Engineer: The target is a bacterial NifU family protein: MDTIEKIKTIINLIKPYIIADGGDLQFVDYLDGIVYIRMLGTCAGCPMRRITFNNTIKANIMDQVDEVKDVVLLTD

The starting antibody Fv, numbered sequentially along each chain: VH: QVQLQQSGPELVKPGASVKMSCKASGYTFTDYTIGWVKQRTGQGLEWIGEIIPEYGIAYYNEKFKDKATLTADKSSNTAYMQLSSLTSEDSAVYFCARSEYGRLYRYDYWGQGTTVTVSS VL: DIELTQSPASLSASVGETVTITCRASGNILISLAWYQQKQGKSPQLLVYKASKLADGVPSRFSGSGSGTQYSLKINSLQPEDFGSYYCQHSTPGLRVTFGGGTKLEIK

Folding the sequences together gives this model.
Amino acid sequence: MDTIEKIKTIINLIKPYIIADGGDLQFVDYLDGIVYIRMLGTCAGCPMRRITFNNTIKANIMDQVDEVKDVVLLTD
Amino acid sequence: QVQLQQSGPELVKPGASVKMSCKASGYTFTDYTIGWVKQRTGQGLEWIGEIIPEYGIAYYNEKFKDKATLTADKSSNTAYMQLSSLTSEDSAVYFCARSEYGRLYRYDYWGQGTTVTVSS
Amino acid sequence: DIELTQSPASLSASVGETVTITCRASGNILISLAWYQQKQGKSPQLLVYKASKLADGVPSRFSGSGSGTQYSLKINSLQPEDFGSYYCQHSTPGLRVTFGGGTKLEIK
């Protein structure tokens, strides 16, 4: 299973819970060991986004996909 | 040495509430989450929820979101779980367990469990 | 939500035998799987995390394997202290934890 497929599999496991909270999650790109993700919806600008990102999205990806060096949340 | 010391057994009436504690020692409390697990006699393990003591943020199994309330006190290194509107279905042993914050949950240390008995 | 199905629900084995317990996930969970041992009347203890990594202090006769939807816990050279219940567990940190139904291991 290649790296992008692993990342997308993890995102698909998380996505239903984010959608239920009124948000969404998009895989944007994977470049040079860095995953780029966009968070959408009611959580897009809220202060809790950074805590949710660290505990849910970043933790899931980095603990499971050893070749990933970092996960970056794209902001506007 | 890491230890999670849970409060003693509870005998309670239907309709009441109970609040139990999980006191942590031997590690930096805010580096770990605390998960709570229910086990009825002769049954398997059932996840109730998780608290992040650093931020006071709790996540719940949908089944327990109207039953359990998770809190933590950083000054006393203690996590709490309150169960409300008790019924006989709530009679069980309740465990707390820690997992390193920012990782897949791996509960490497557990409390000894708190037994709750709901009697009519 | 991901469901975990363990098999067998129970088994008996003799000291010195090798046993394998399986855990099937309802969807692809990659390596997000842990195994716990619970002796009767005690708290669970972590054995394996990330499908195959042994927790500190766990004897090397225990091993975990699998990925995707199929996972196994293998116990080589079964010892008297190994009897009890075994649970697999999947997690999505910040969202959900699921336990398998358990496997009761009885020593002859």
């Amino acid at each position: 299973m290649d790296t992008i497929e692993k990342i997308k599999t993890i995102i698909n496991l998380i996505k239903p819970y984010i959608i239920a909270d009124g948000g969404d999650l998009q895989f944007v790109d994977y470049l040079d060991g860095i995953v780029y993700i966009r968070m959408l919806g009611t959580c897009a600008g809220c202060p809790m986004r950074r805590i949710t990102f660290n505990n849910t999205i970043k933790a899931n990806i980095m603990d499971q996909v050893d070749e990933v060096k970092d996960v970056v949340l794209l902001t506007d | 040495q890491v230890q999670l010391q849970q409060s003693g057994p509870e005998l309670v009436k239907p309709g009441a509430s109970v609040k139990m504690s999980c006191k942590a020692s031997g590690y930096t409390f805010t580096d770990y989450t605390i998960g709570w697990v229910k086990q009825r006699t002769g049954q398997g393990l059932e996840w109730i929820g998780e608290i992040i003591p650093e931020y006071g943020i709790a996540y719940y199994n949908e089944k327990f979101k109207d039953k359990a309330t998770l809190t933590a006190d950083k000054s006393s290194n203690t996590a709490y779980m309150q169960l409300s509107s008790l019924t006989s279905e709530d009679s069980a042993v309740y465990f707390c367990a820690r997992s390193e914050y920012g990782r897949l949950y791996r509960y490497d240390y557990w409390g000894q469990g708190t037994t709750v008995t709901v009697s009519s | 939500d991901i469901e975990l199905t363990q098999s067998p629900a129970s088994l008996s084995a003799s000291v010195g035998e090798t046993v394998t317990i399986t855990c099937r996930a309802s969807g692809n969970i990659l390596i997000s799987l842990a195994w716990y041992q619970q002796k009767q009347g005690k708290s669970p203890q972590l054995l394996v995390y990330k499908a195959s990594k042994l927790a500190d202090g766990v004897p090397s006769r225990f091993s975990g394997s699998g990925s995707g939807t199929q996972y196994s816990l293998k116990i080589n050279s079964l010892q008297p202290e190994d009897f009890g219940s075994y649970y697999c567990q999947h997690s999505t940190p910040g969202l959900r934890v699921t336990f398998g139904g358990g496997t009761k291991l009885e020593i002859k």

Analyst: All structures and outcomes here are computed predictions, untested by experiment.

Engineer: What does heavy Arg103Lys with light Leu30Val do to affinity?

Analyst: It raises predicted affinity, and this variant becomes the current lead. In CDR-H3, Lys103 still touches target Asp63 but loses arginine's salt bridge. In CDR-L1, the smaller valine keeps target Thr9 while releasing Met1, Lys6 and Ile10. These losses don't explain the gain.

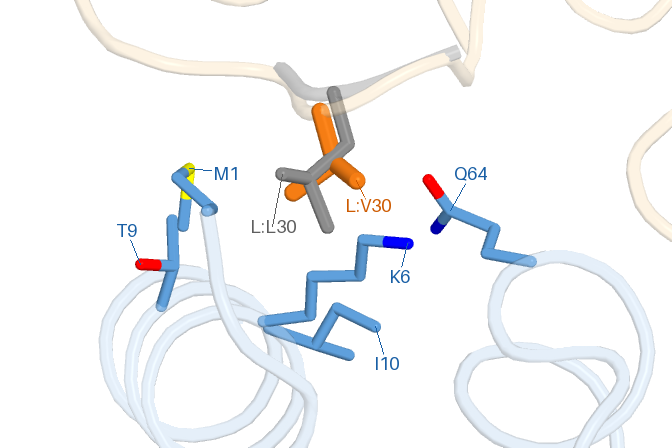
Light Leu30Val near target Lys6, Thr9 and Ile10, with the old side chain gray, the new orange and target residues blue. Only one of the repeated predictions is pictured each time, with dashes for its possible hydrogen bonds; some don't hold up in repeat predictions, and the text doesn't count them.

Engineer: Would heavy Tyr59Arg/Tyr101Asp with light Leu95Ile disrupt binding?

Analyst: Yes, predicted binding weakens. Position 59 stays peripheral, Asp101 loses tyrosine's packing on target Asn55, and Ile95 in CDR-L3 lets go of target Ile14. Reduced packing may be responsible.

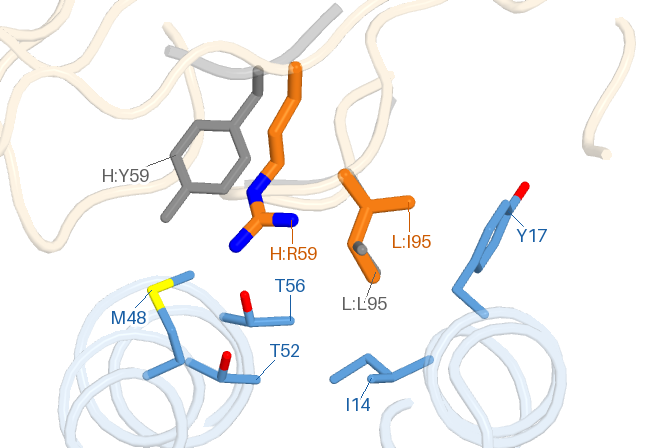
Light Leu95Ile and heavy Tyr59Arg near target Ile14, Tyr17 and Thr52.

Engineer: True or false: heavy Tyr101Asp with light Val30Leu/Thr92Asp would cost binding.

Analyst: True, the predicted loss is large. Asp101 hydrogen-bonds to target Asn55, Leu30 moves onto target Leu13 and Gln64, and Asp92 meets target Tyr17. The pose shifts, however, costing light Asp1, Ile2 and Asn28 their contacts.

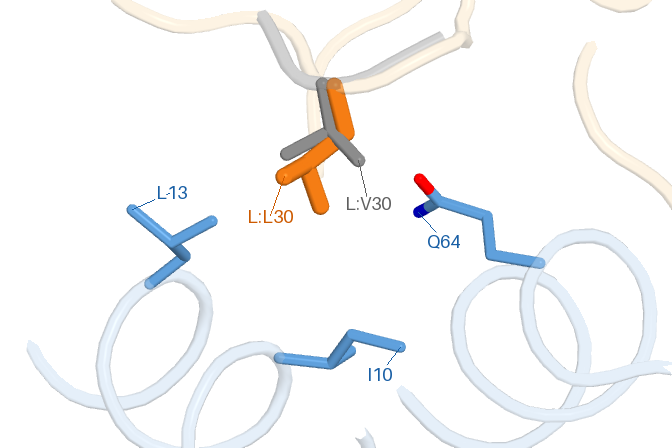
Light Val30Leu near target Ile10, Leu13 and Gln64, with the old binder overlaid on the new pose.

Engineer: What happens to affinity with light Ile29Thr/Arg96Gln?

Analyst: It drops sharply in the prediction. Both original residues only graze the target, yet light Asp1 loses its hydrogen bond to target Tyr17, and light Ile2 leaves target Leu13. Ile29 may support CDR-L1 from within.

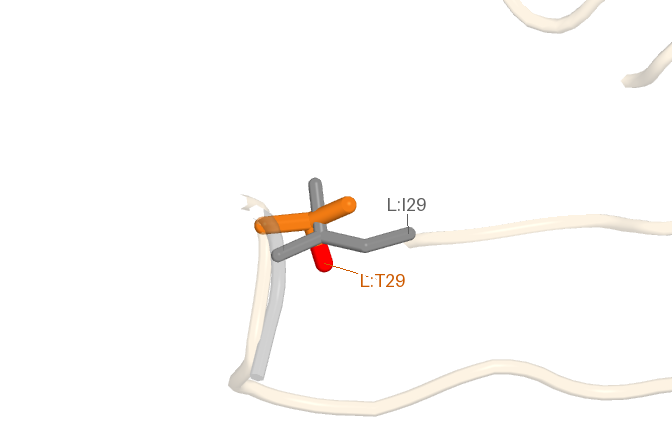
Light Ile29Thr, with the old binder overlaid on the new pose and no target residue close enough to draw.

Engineer: Would heavy Tyr101Thr with light Thr92Leu hurt binding?

Analyst: No, predicted binding looks undisturbed, and the current lead stays. Thr101 only brushes target Asn55, while the longer, hydrophobic Leu92 reaches target Leu13 and Tyr17. Loss and gain may cancel.

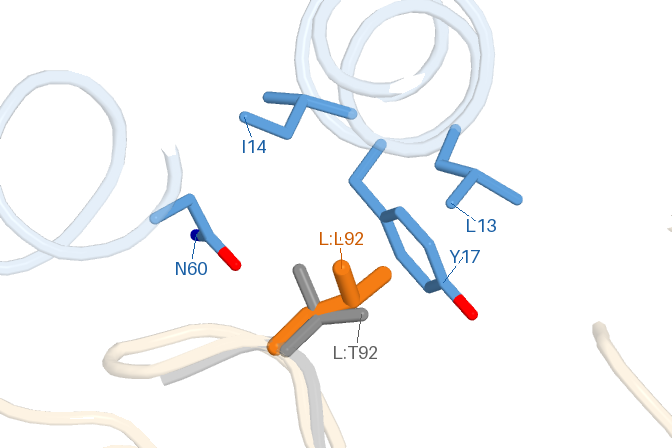
Light Thr92Leu near target Leu13, Ile14, Tyr17 and Asn60.

Engineer: True or false: heavy Ile57Thr with light Ser32Lys would sacrifice binding.

Analyst: True, predicted binding falls steeply, with no reliable placement on the target. In the current lead, Ile57 in CDR-H2 rests against target Met48, and Ser32's backbone hydrogen-bonds to target Gln64. Added polarity at 57 or bulk at 32 could interfere.

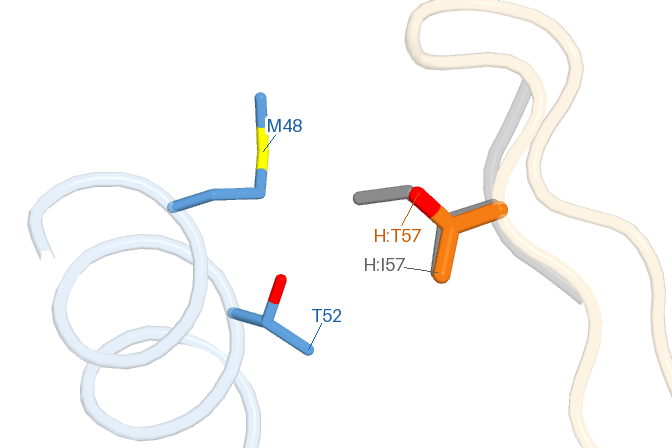
Heavy Ile57Thr near target Met48 and Thr52, overlaid on the earlier pose.

Engineer: How does heavy Tyr59Glu with light Pro93Phe/Gly94Ala affect affinity?

Analyst: It lowers predicted affinity. Glu59 loses tyrosine's faint contact with target Thr52. Phe93 trades proline's packing on target Asn60 for a backbone hydrogen bond, and Ala94 adds little. Light Ser32's bond to target Gln64 also disappears, which may matter.

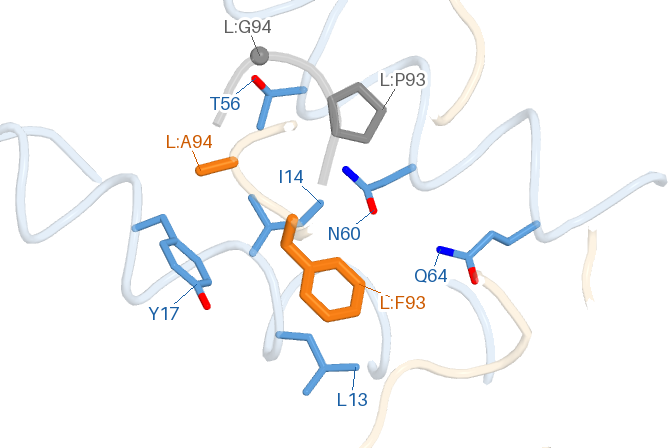
Light Pro93Phe/Gly94Ala near target Tyr17, Thr56 and Asn60.

Engineer: Would light Ile29Val/Ser32Glu disrupt binding?

Analyst: Yes, severely in the prediction, leaving the pose uncertain. Valine shortens a residue that only skims target Leu13 and Gln64. Glutamate puts bulk and negative charge near target Asp63, plausibly disturbing the backbone bond from position 32 to target Gln64.

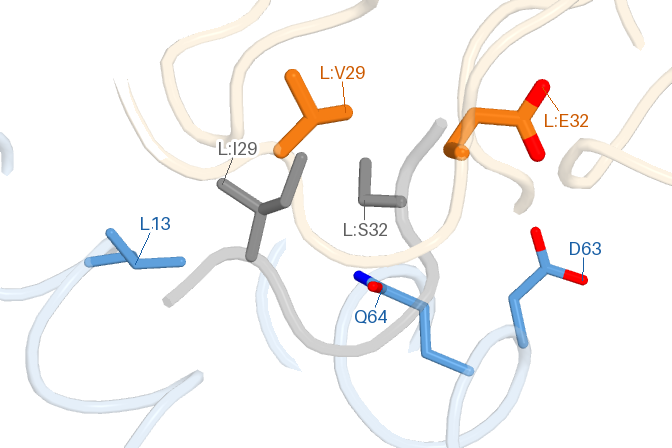
Light Ile29Val/Ser32Glu near target Leu13, Asp63 and Gln64.

Engineer: True or false: light Ile31Val/Ser91Thr would cost binding.

Analyst: True, predicted binding declines. Ile31 packs against target Gln64 and bonds to it through its backbone, whereas the shorter valine hardly reaches it. Thr91 loses serine's slight touch on target Asn60, and light Leu95 leaves target Ile14.

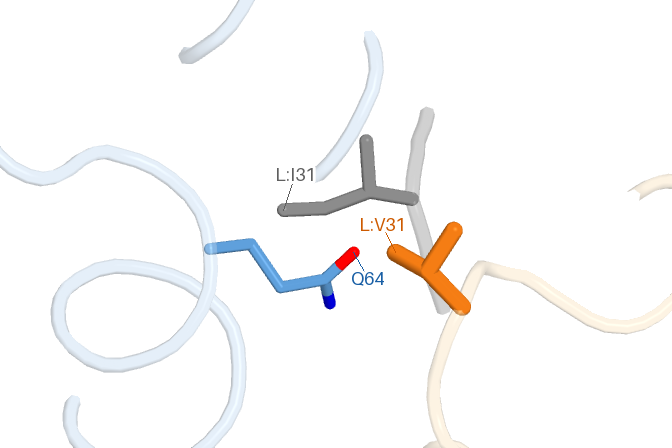
Light Ile31Val beside target Gln64.

Engineer: What does heavy Ile57Met/Tyr105Trp with light Pro93Gly do to affinity?

Analyst: It raises predicted affinity, making this the current lead. Long, flexible Met57 extends beyond target Met48 to Cys46, Arg49 and Thr52, and heavy Ile52 and Tyr55 gain packing too. Gly93 exchanges packing on target Asn60 for a backbone bond to Thr56. Position 105 makes no lasting contact either way. Broader CDR-H2 packing is a plausible cause, though no replacement is isolated.

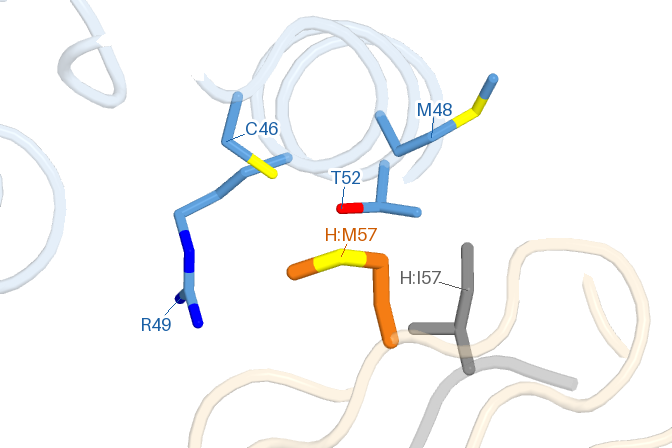
Heavy Ile57Met near target Cys46, Met48, Arg49 and Thr52.

Engineer: Would heavy Tyr55Phe/Arg106His weaken binding?

Analyst: Yes, the prediction is weaker. Without the hydroxyl, Phe55 keeps target Met48 and Ile51 but loses Thr52. Histidine, shorter and mostly neutral, gives up Arg106's salt bridge to target Asp63.

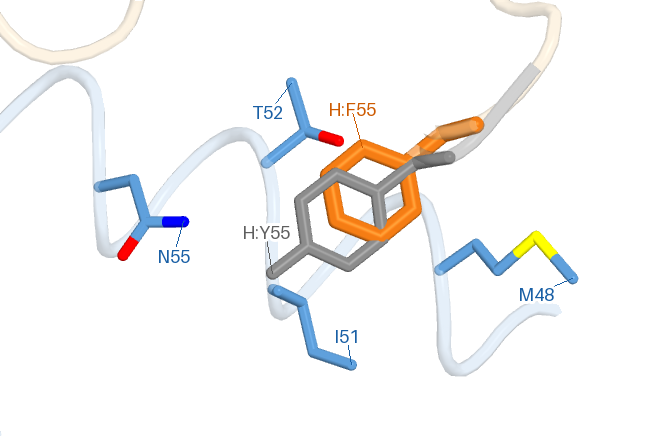
Heavy Tyr55Phe near target Met48, Ile51 and Thr52.

Engineer: True or false: heavy Tyr55Asp/Leu104Gln would forfeit some binding.

Analyst: True, as modelled. Aspartate lacks the ring that covers target Met48, Ile51 and Thr52, and neighboring heavy Ile52 and Met57 lose packing too. Gln104 preserves leucine's contacts with target Asp63 and Gln64, but not Asn60.

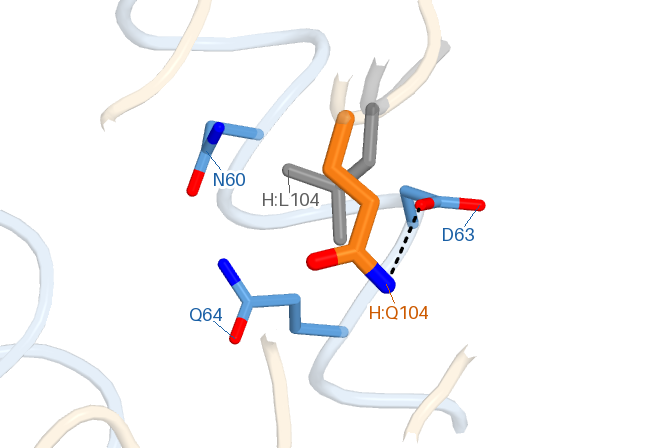
Heavy Leu104Gln near target Asn60, Asp63 and Gln64.

Engineer: What do light Ser91Thr/Gly93Glu do to affinity?

Analyst: They greatly lower predicted affinity, and no dependable pose emerges. In the current lead, Ser91 grazes target Asn60 and Gly93's backbone bonds to target Thr56. Added branching or charge may fit this stretch of CDR-L3 poorly.

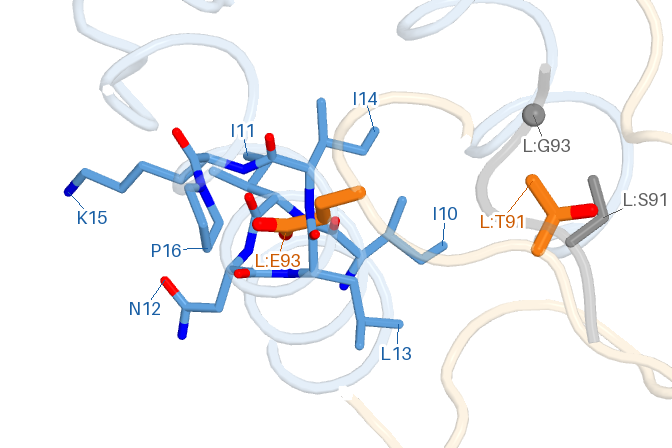
Light Ser91Thr/Gly93Glu near target Ile10, Leu13 and Ile14, overlaid on the earlier pose.

Engineer: Would light Leu95Ser/Arg96Glu disrupt binding?

Analyst: Yes, predicted binding suffers badly, with placement unresolved. Leu95 normally nestles against target Tyr17, Phe53 and Thr56, a surface that small, polar serine probably cannot cover. Glutamate also reverses the charge beside target Tyr17.

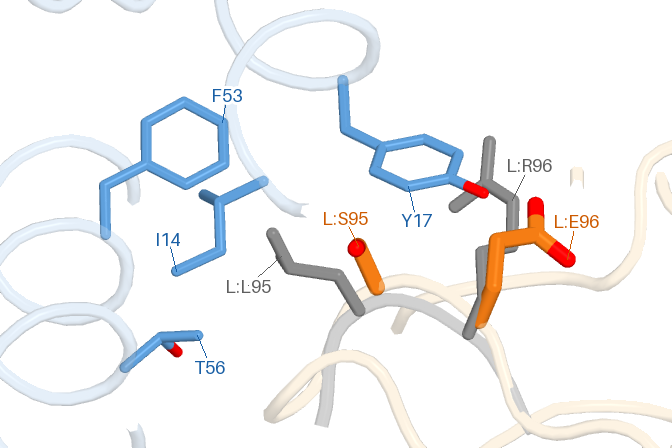
Light Leu95Ser/Arg96Glu near target Tyr17, Phe53 and Thr56, overlaid on the earlier pose.

Engineer: True or false: light Gly93His/Arg96Val would cost binding.

Analyst: True, predicted binding decreases. The backbone bond to target Thr56 and the packing on target Tyr17 both survive, so local contacts don't explain it. Farther away, heavy Tyr59 leaves target Thr52 and light Val30 leaves target Gln64.

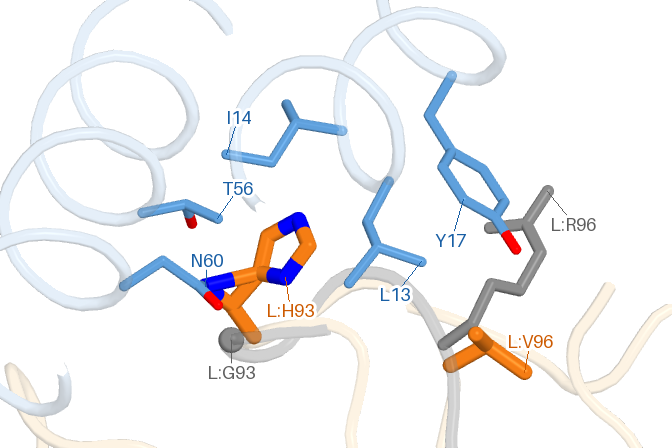
Light Gly93His/Arg96Val near target Tyr17, Thr56 and Asn60.

Engineer: How do light Thr92Leu/Gly94Phe change affinity?

Analyst: They increase predicted affinity, and this becomes the current lead. Phe94 lays a ring against target Thr52, Phe53 and Thr56, where glycine had no stable contact. Leu92 keeps target Tyr17 and adds Leu13 and a backbone bond to Asn60. Light Leu95 regains target Ile14, though Gly93's bond goes. Extra hydrophobic burial probably helps, but the credit cannot be divided.

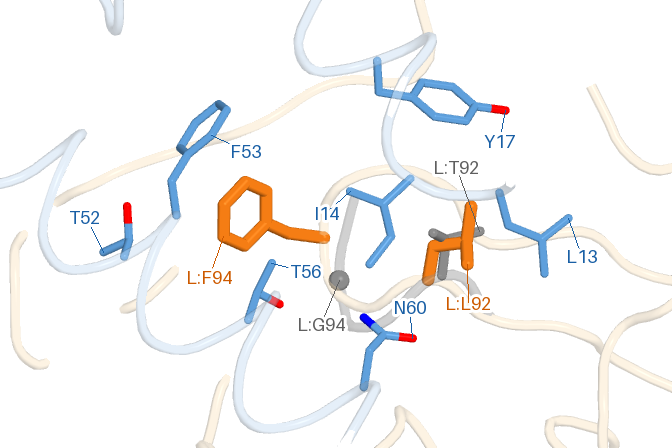
Light Thr92Leu/Gly94Phe near target Leu13, Tyr17, Phe53 and Thr56.

Engineer: Would light Ile29Met/Ser32Thr/Phe94Tyr impair binding?

Analyst: Yes, heavily in the prediction. Met29 reaches target Thr9, and Tyr94 hydrogen-bonds to target Thr52 and Thr56 but leaves Phe53. Thr32 loses the backbone bond to target Gln64, and heavy Arg106 loses its salt bridge. The new bonds apparently cannot compensate.

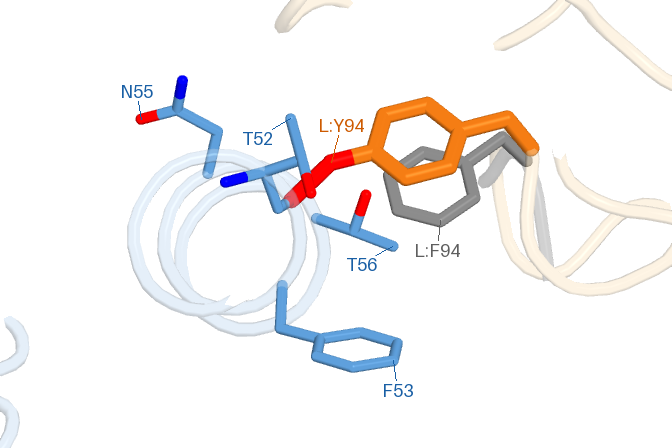
Light Phe94Tyr near target Thr52, Phe53 and Thr56.

Engineer: True or false: heavy Lys103His with light Ser32Tyr/Leu92Gln would cost binding.

Analyst: True, the predicted loss is large and the pose unreliable. Lys103 only skims target Ala59 and Asp63. Tyrosine may crowd the approach to target Gln64, while polar glutamine may suit target Leu13 and Tyr17 less well than leucine.

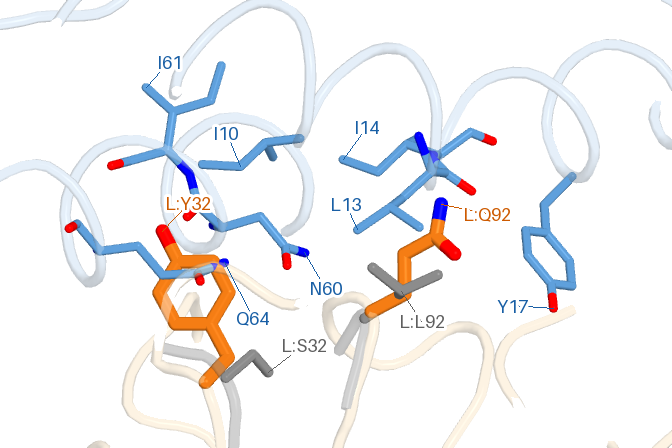
Light Ser32Tyr/Leu92Gln near target Leu13, Tyr17 and Gln64, overlaid on the earlier pose.

Engineer: Which design comes out best?

Analyst: The one carrying heavy Ile57Met/Arg103Lys/Tyr105Trp and light Leu30Val/Thr92Leu/Pro93Gly/Gly94Phe. It is predicted to bind far better than the start, with a confidently modelled interface.

Its sequence is: VH: QVQLQQSGPELVKPGASVKMSCKASGYTFTDYTIGWVKQRTGQGLEWIGEIIPEYGMAYYNEKFKDKATLTADKSSNTAYMQLSSLTSEDSAVYFCARSEYGKLWRYDYWGQGTTVTVSS VL: DIELTQSPASLSASVGETVTITCRASGNIVISLAWYQQKQGKSPQLLVYKASKLADGVPSRFSGSGSGTQYSLKINSLQPEDFGSYYCQHSLGFLRVTFGGGTKLEIK

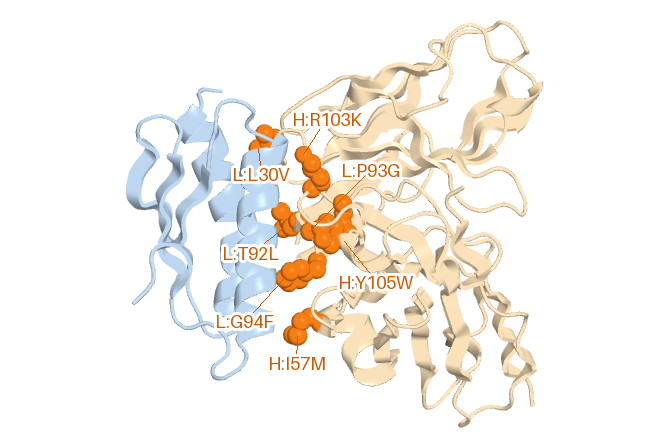
The final complex, with the target pale blue, the binder pale orange and side chains differing from the start as orange spheres.

Engineer: What does this target want from a binder?

Analyst: The predictions favor hydrophobic light Leu92, Phe94 and Leu95 across target Leu13, Ile14, Tyr17, Phe53 and Thr56. They favor aromatic heavy Tyr55 and Tyr59, with flexible Met57, around target Met48 through Thr52. Target Asp63 pairs with positive heavy Arg106 and light Lys50, while target Gln64 takes packing from heavy Leu104 and backbone bonds from light Ile31 and Ser32.

They argue against enlarging light Ser32, replacing light Ile29 or Arg96, and putting acidic residues into CDR-L3. Those replacements always come with others, so individual blame remains an inference.